Editing a nanobody against an HTH domain

The target is an HTH domain from Enterocloster clostridioformis: MQKRQYKILKLLYRSDGFVTVERLAADVQCSLKTIRNDLKQLGSFLEEHGLGKIVSKSNKGVCLMKGKDWDAAKQDIQKAS

The starting nanobody, numbered sequentially rather than by an antibody scheme, is: EVQLVESGGGLVQPGGSLRLSCAASGVTSPPVILGWFRQAPGKGREFVATHNRIDGIVRTNYADSVKGRFTISRDNAGNSVYLQMNSLRAEDTAVYYCLFVWPDARRGGRLQAYWGQGTQVTVSS

Modelled complex:
């Protein structure tokens, strides 16, 4: 419980792709609402400090993009729209 | 209280080298993310390099503009981060900032970021 957001970061960091919010909630043992709030806070922290971005896609979940990927993530989002 | 001290900046000619250091004090464990960012006059702060150690996995990332020229490293205790800058160019001129990130167990593992004050690097003939 105390390390929930860091546990979320670890799970996303190990993943090669998207992880569903349902899977994250199960692994961390919390509600979907709690995971969504944690993902918002973690995403804002990463973007604020230029450390990365959390990208969401319907029916696939979320994915962590790190570091310099900020500009690449903007390009990928524009291409995928 | 976490304190970060940067050093190693200065004036260097194009093609030269500098080594930046950033030491953290007031810490009991190594940070999970260490990084270097830079800000040139009139521009926003941009990513240079990170060294991440998360869940035992170590990864380094570099901006394309510095790959092959800059190397990020850390000491084994994890309280210091370094940036070796080789083959410097005029466009590398900036204030360089170190960044350390730790989880705060009291807030559900919420990450906390600490930034250094910055060290000036000037590349000019």
């Amino acid at each position: 419980m105390q390390k929930r957001q860091y546990k979320i970061l670890k799970l996303l960091y190990r993943s090669d792709g998207f992880v569903t919010v349902e899977r994250l909630a199960a692994d961390v043992q919390c509600s979907l609402k709690t995971i969504r709030n944690d993902l918002k806070q973690l995403g804002s922290f990463l973007e604020e400090h230029g450390l990365g971005k959390i990208v969401s896609k319907s029916n696939k979940g979320v994915c962590l993009m790190k570091g310099k990927d900020w500009d690449a993530a903007k390009q990928d989002i524009q291409k995928a729209s | 209280e976490v304190q970060l001290v940067e050093s190693g900046g200065g004036l260097v000619q194009p093609g030269g080298s500098l080594r930046l250091s950033c030491a953290a004090s007031g810490v009991t464990s190594p940070p999970v993310i260490l990084g270097w960012f830079r800000q040139a006059p009139g521009k926003g702060r941009e990513f240079v390099a990170t060294h991440n150690r998360i869940d035992g996995i170590v990864r380094t990332n570099y901006a394309d503009s510095v790959k092959g020229r800059f190397t990020i490293s850390r000491d084994n205790a994890g309280n210091s981060v370094y940036l070796q800058m080789n083959s410097l160019r005029a466009e590398d001129t900036a204030v360089y900032y170190c960044l350390f990130v730790w989880p705060d167990a009291r807030r559900g593992g919420r990450l906390q970021a600490y930034w250094g004050q910055g060290t000036q690097v000037t590349v000019s003939s």

Every structure and outcome here is computed, not measured, with each effect judged by comparing predicted interfaces.

Trial 1. What happens when the binder takes Asp55Gln in CDR2 and Leu99Ser in CDR3?

Result: The variant underperforms in silico against the parent sequence, meaning the best design so far, here the starting one. One edit removes a negative charge and the other a hydrophobic side chain. Neither design has a reliable placement on the target, so contacts cannot explain the difference.

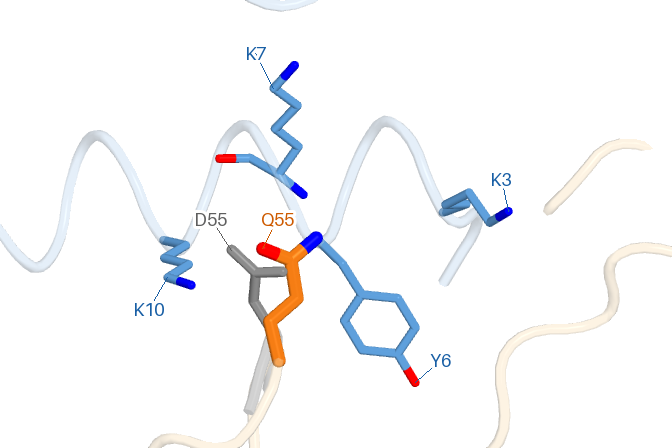
Asp55Gln near target Lys3, Tyr6, Lys7 and Lys10, with the old binder laid onto the new pose (old side chain gray, new one orange, target residues blue). Each close-up shows one of several predicted models, with close polar atoms joined by dashes; only those that persist from model to model count as bonds in the text.

Trial 2. How does the binder respond to Gly108Ala and Leu111Tyr, both in CDR3?

Result: It is expected to be a weaker binder. Alanine restricts a flexible backbone and tyrosine adds a bulky ring, but the docking remains uncertain and the two effects cannot be separated.

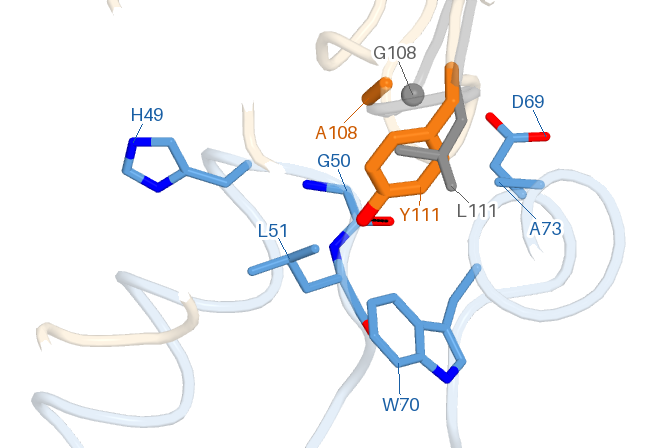
Leu111Tyr and Gly108Ala with target His49, Leu51 and Trp70, the old binder laid onto the new pose.

Trial 3. What do Asp55Tyr in CDR2 and Gly108Leu in CDR3 do together?

Result: The pair is computed to be unfavorable. Both edits add bulk, and the first also removes a charge. No trustworthy pose shows which matters.

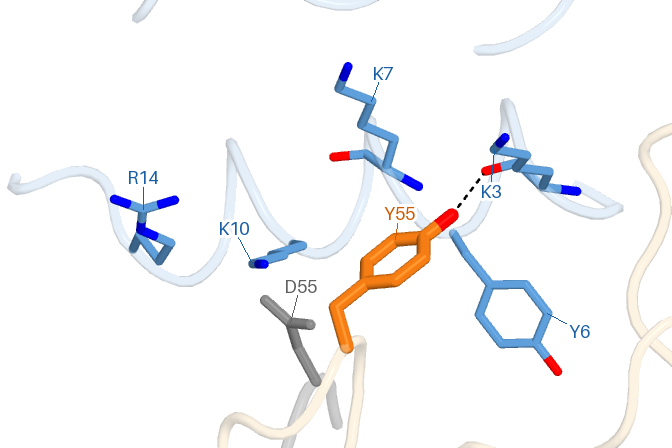
Asp55Tyr with target Tyr6, Lys10 and Arg14.

Trial 4. What is the effect of Asp55Glu alone?

Result: This is a poorer predicted binder. Glutamate keeps the charge but extends it by a methylene group, which suggests that length matters here, although no dependable contacts confirm it.

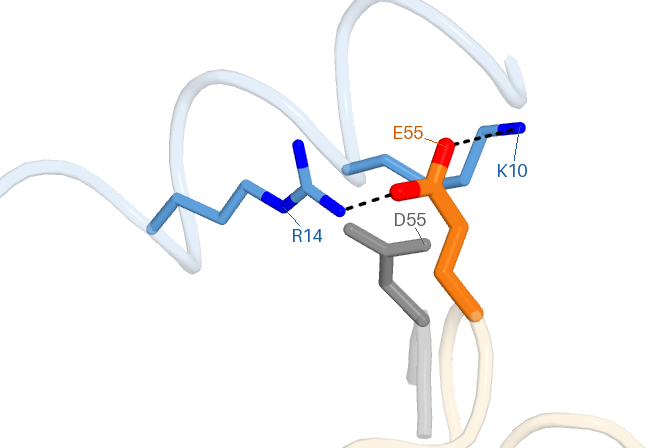
Asp55Glu with target Lys10 and Arg14.

Trial 5. How does Arg110Asn in CDR3 compare with the parent sequence?

Result: The prediction is essentially unchanged. A long, positive side chain becomes short and neutral, with the binder's placement unresolved either way. The edit is not kept.

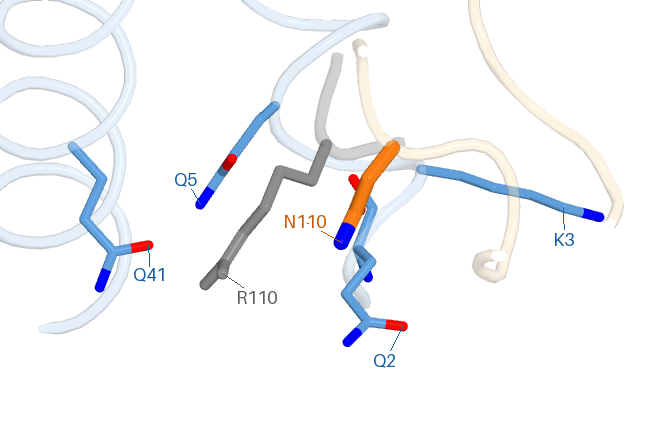
Arg110Asn with target Gln2, Lys3, Gln5 and Gln41.

Trial 6. What follows from Asp104Asn in CDR3?

Result: The edit is computed to be about neutral. It removes a charge while preserving shape, and the complex stays poorly defined. The starting design remains the parent sequence.

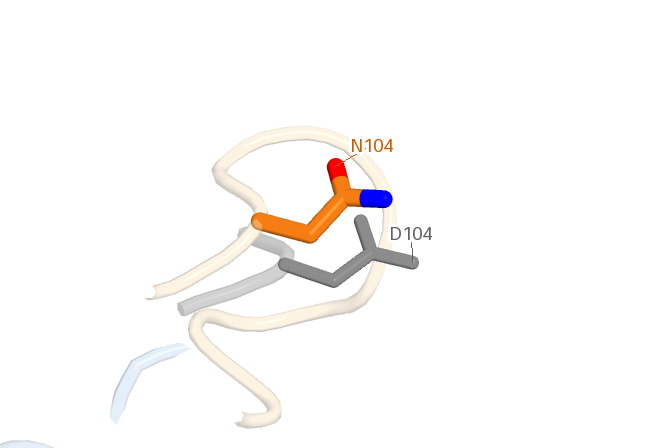
Asp104Asn, with no target residue close enough to be drawn.

Trial 7. What if Asp104Asn is combined with Leu111Val in the same loop?

Result: The combination underperforms in silico. Since Asp104Asn alone makes little difference, the shorter, beta-branched valine is the likelier cause. There is no credible pose in which to check this.

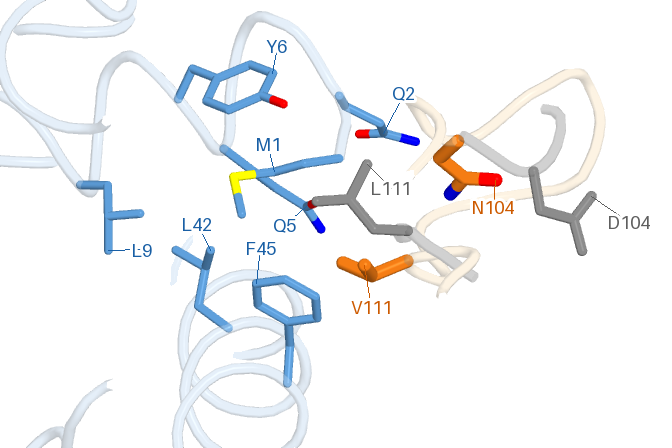
Leu111Val and Asp104Asn with target Gln5, Tyr6, Leu9, Leu42 and Phe45.

Trial 8. How do Asp55Asn in CDR2 and Arg107Thr in CDR3 fare?

Result: Together they give a poorer predicted binder. Each removes a charge, and the docking is again too uncertain to interpret. Every variant that replaces binder Asp55 has fallen short, but only Asp55Glu tests that position alone.

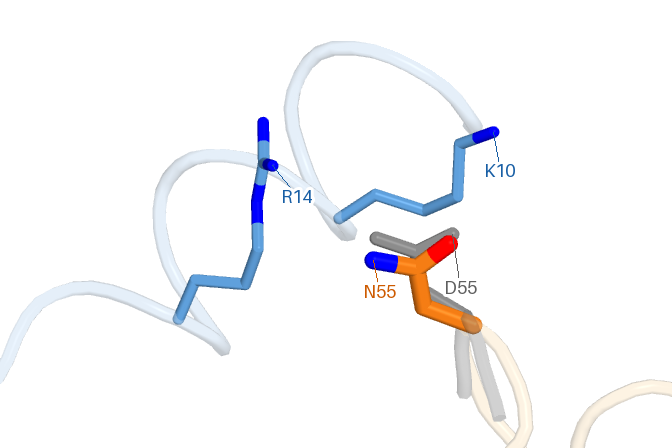
Asp55Asn with target Lys10 and Arg14.

Trial 9. What does Leu111Asp do in CDR3?

Result: The edit is predicted to destabilize the complex. A small, charged side chain replaces a hydrophobic one. With the tyrosine and valine variants, this hints that leucine's size and nonpolar character both matter, though no reliable contacts are available.

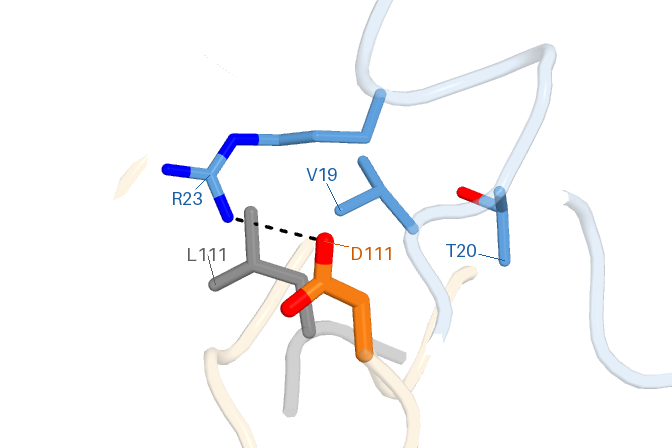
Leu111Asp with target Val19, Thr20 and Arg23, the old binder laid onto the new pose.

Trial 10. What is the effect of Asn52Asp in CDR2?

Result: The variant is expected to be a stronger binder, and it settles into a well-defined pose, which the asparagine version lacks. Binder Asp52 forms a salt bridge with Lys66 in a target loop. It also hydrogen-bonds to and rests against Tyr13 on a target helix. Asparagine and aspartate are nearly the same shape, so the new negative charge probably anchors the loop. Asn52Asp is carried forward.

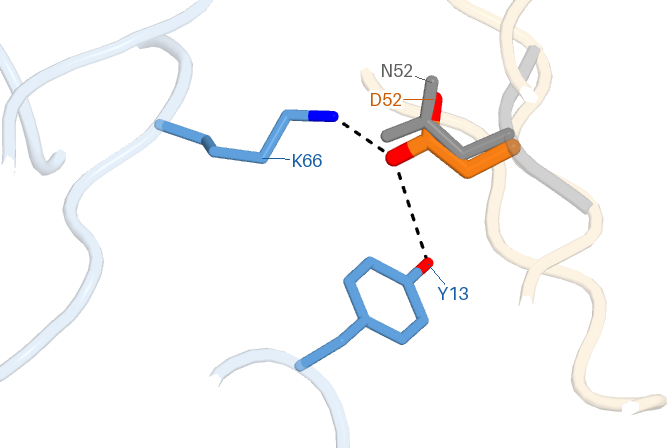
Asn52Asp with target Tyr13 and Lys66.

Trial 11. How does the binder fare with Ile54Trp in CDR2?

Result: It underperforms in silico. In the parent sequence, Ile54 lies against target Leu9, Lys10 and Tyr13, a helical surface that offers nonpolar contact, including the lysine's carbon chain. With tryptophan, the pose becomes uncertain again. The large, rigid ring may not fit where isoleucine does, and Ile54 stays.

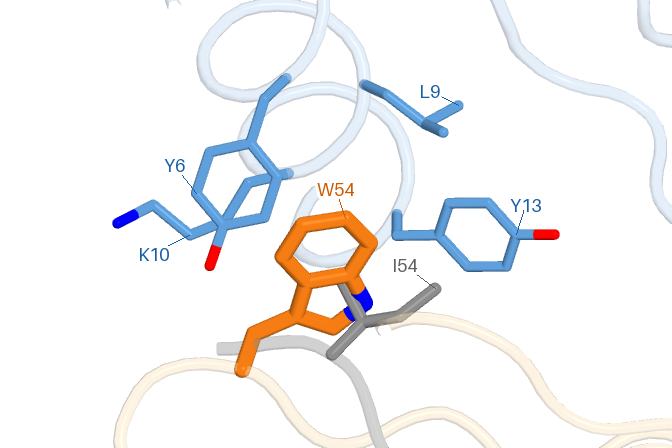
Ile54Trp with target Tyr6, Leu9, Lys10 and Tyr13.

Trial 12. What happens with Ala113Gly in CDR3?

Result: The edit is predicted to stabilize the complex. Binder Ala113 sits against target Phe45 and His49, whereas glycine only grazes them, so the explanation probably lies elsewhere. Binder Leu99 now meets target His49, and the backbone of binder Gly108 hydrogen-bonds to the backbone of target Arg4 and Gln5. In exchange, hydrogen bonds are lost from the backbone of binder Leu111 to target Gln5 and from binder Trp115 to target His49.

Removing the methyl group may give CDR3 the room or flexibility to seat itself differently. Ala113Gly joins the parent sequence.

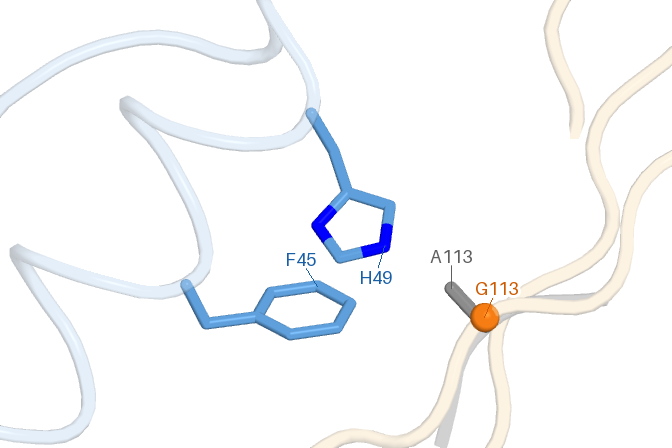
Ala113Gly with target Phe45 and His49.

Trial 13. What does Arg59Tyr change in CDR2?

Result: The variant is a better predicted binder. Binder Arg59 lies against target Tyr13 and hydrogen-bonds to its backbone, while the new tyrosine keeps only the packing. Nearby, the backbone of binder Asp55 gains a hydrogen bond to target Tyr6, and binder Ile54 loses touch with target Leu9.

An aromatic ring may be a better partner for target Tyr13, and shedding a positive charge may help near target Arg14 and Lys66. Arg59Tyr is kept.

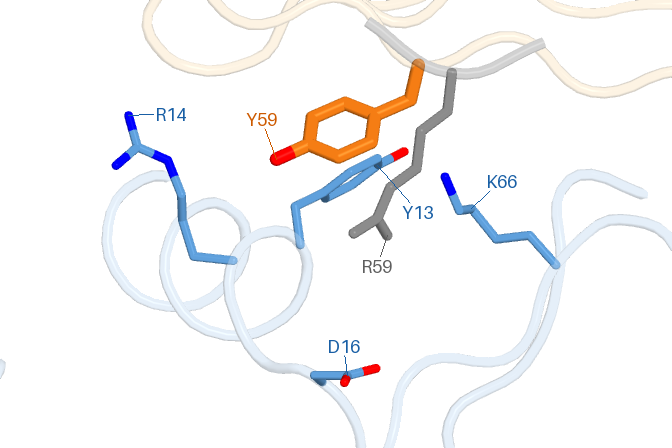
Arg59Tyr with target Tyr13, Arg14, Asp16 and Lys66.

Trial 14. How does Arg110Asn in CDR3 behave in the current parent sequence?

Result: Here it is computed to be unfavorable. Binder Arg110 touches target Gln5 and Gln41 and hydrogen-bonds to the latter, but asparagine reaches only Gln5. Binder Leu111 regains its backbone hydrogen bond to target Gln5 while losing contact with target Leu42.

The same edit is about neutral in trial 5, plausibly because arginine's reach counts only once the binder has a settled position. Arg110 is retained.

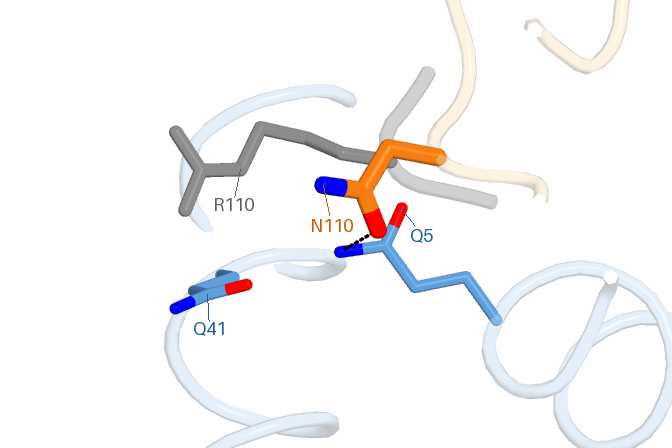
Arg110Asn with target Gln5 and Gln41.

Trial 15. What comes of pairing Pro103Val and Gln112Tyr in CDR3?

Result: The pair outperforms the parent sequence in silico. Binder Val103 rests on target Tyr6, as the proline does, and binder Tyr112 only brushes target Phe45, as the glutamine does. The contacts therefore do not explain the gain. Replacing proline relaxes a backbone constraint and tyrosine adds an aromatic surface, but neither edit is tested alone. Both are carried forward.

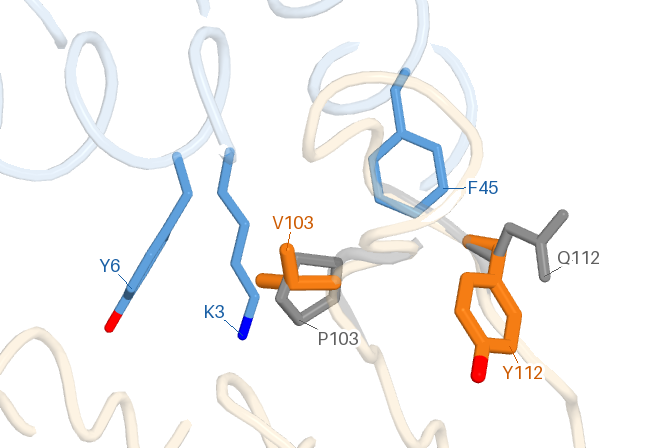
Pro103Val and Gln112Tyr with target Lys3, Tyr6 and Phe45.

Trial 16. What is the effect of Ile33Tyr in CDR1?

Result: The variant is expected to be a much weaker binder. Binder Ile33 makes a hydrophobic contact with Leu51 in a target loop, and with tyrosine the complex no longer has a dependable pose. A longer ring with a polar tip probably crowds a spot suited to a compact aliphatic side chain. The edit is dropped.

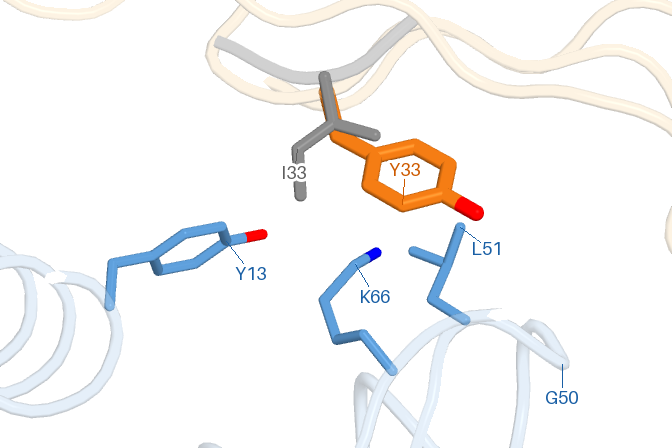
Ile33Tyr with target Tyr13, Gly50, Leu51 and Lys66, the variant laid onto the earlier design's pose.

The best design overall comes from trial 15 and carries Asn52Asp, Arg59Tyr, Pro103Val, Gln112Tyr and Ala113Gly. It is a far better predicted binder than the starting design, and its interface is modelled with confidence.

Its sequence is: EVQLVESGGGLVQPGGSLRLSCAASGVTSPPVILGWFRQAPGKGREFVATHDRIDGIVYTNYADSVKGRFTISRDNAGNSVYLQMNSLRAEDTAVYYCLFVWVDARRGGRLYGYWGQGTQVTVSS

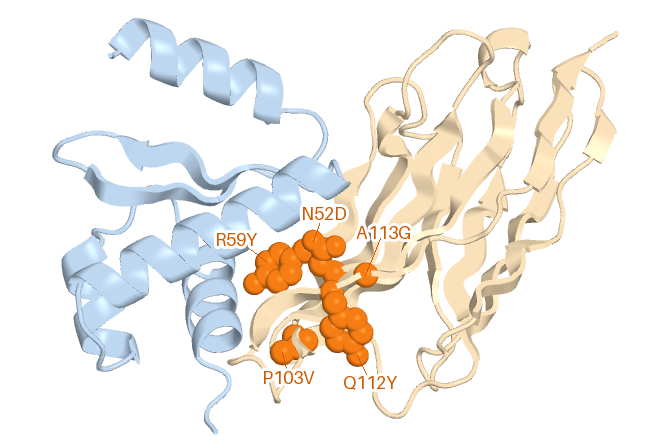
The final complex, with the target pale blue, the binder pale orange and side chains that differ from the start as orange spheres.

What does this target want from a binder? The predictions favor short acidic side chains in CDR2 facing its basic residues. Binder Asp52 pairs with target Lys66, and binder Asp55 pairs with target Arg14 while lying against Lys10. Around target Tyr13, they favor isoleucine at binder position 54 and tyrosine at 59. In the framework, binder Asp64 forms another salt bridge, with target Lys68, though it sits near the like charge of target Asp69 and is never varied.

The modelled hydrophobic contacts rely largely on aliphatic side chains of moderate size. Binder Leu111 meets target Leu9, Leu42 and Phe45, binder Ile33 and Leu99 meet target Leu51, and binder Val103 meets target Tyr6. Binder Val32, Val101, Phe37 and Trp115 add packing that no trial tests. In CDR3, the predictions also favor glycine at 113, the backbone hydrogen bonds of Gly108 and the long side chain of Arg110. Val103 and Tyr112 are supported only as a pair.

The predictions argue against large aromatic rings at binder positions 33 and 54 and against asparagine at 110 once the pose is established. They also disfavor lengthening Asp55 or putting an acid at 111, though that evidence comes from uncertain poses.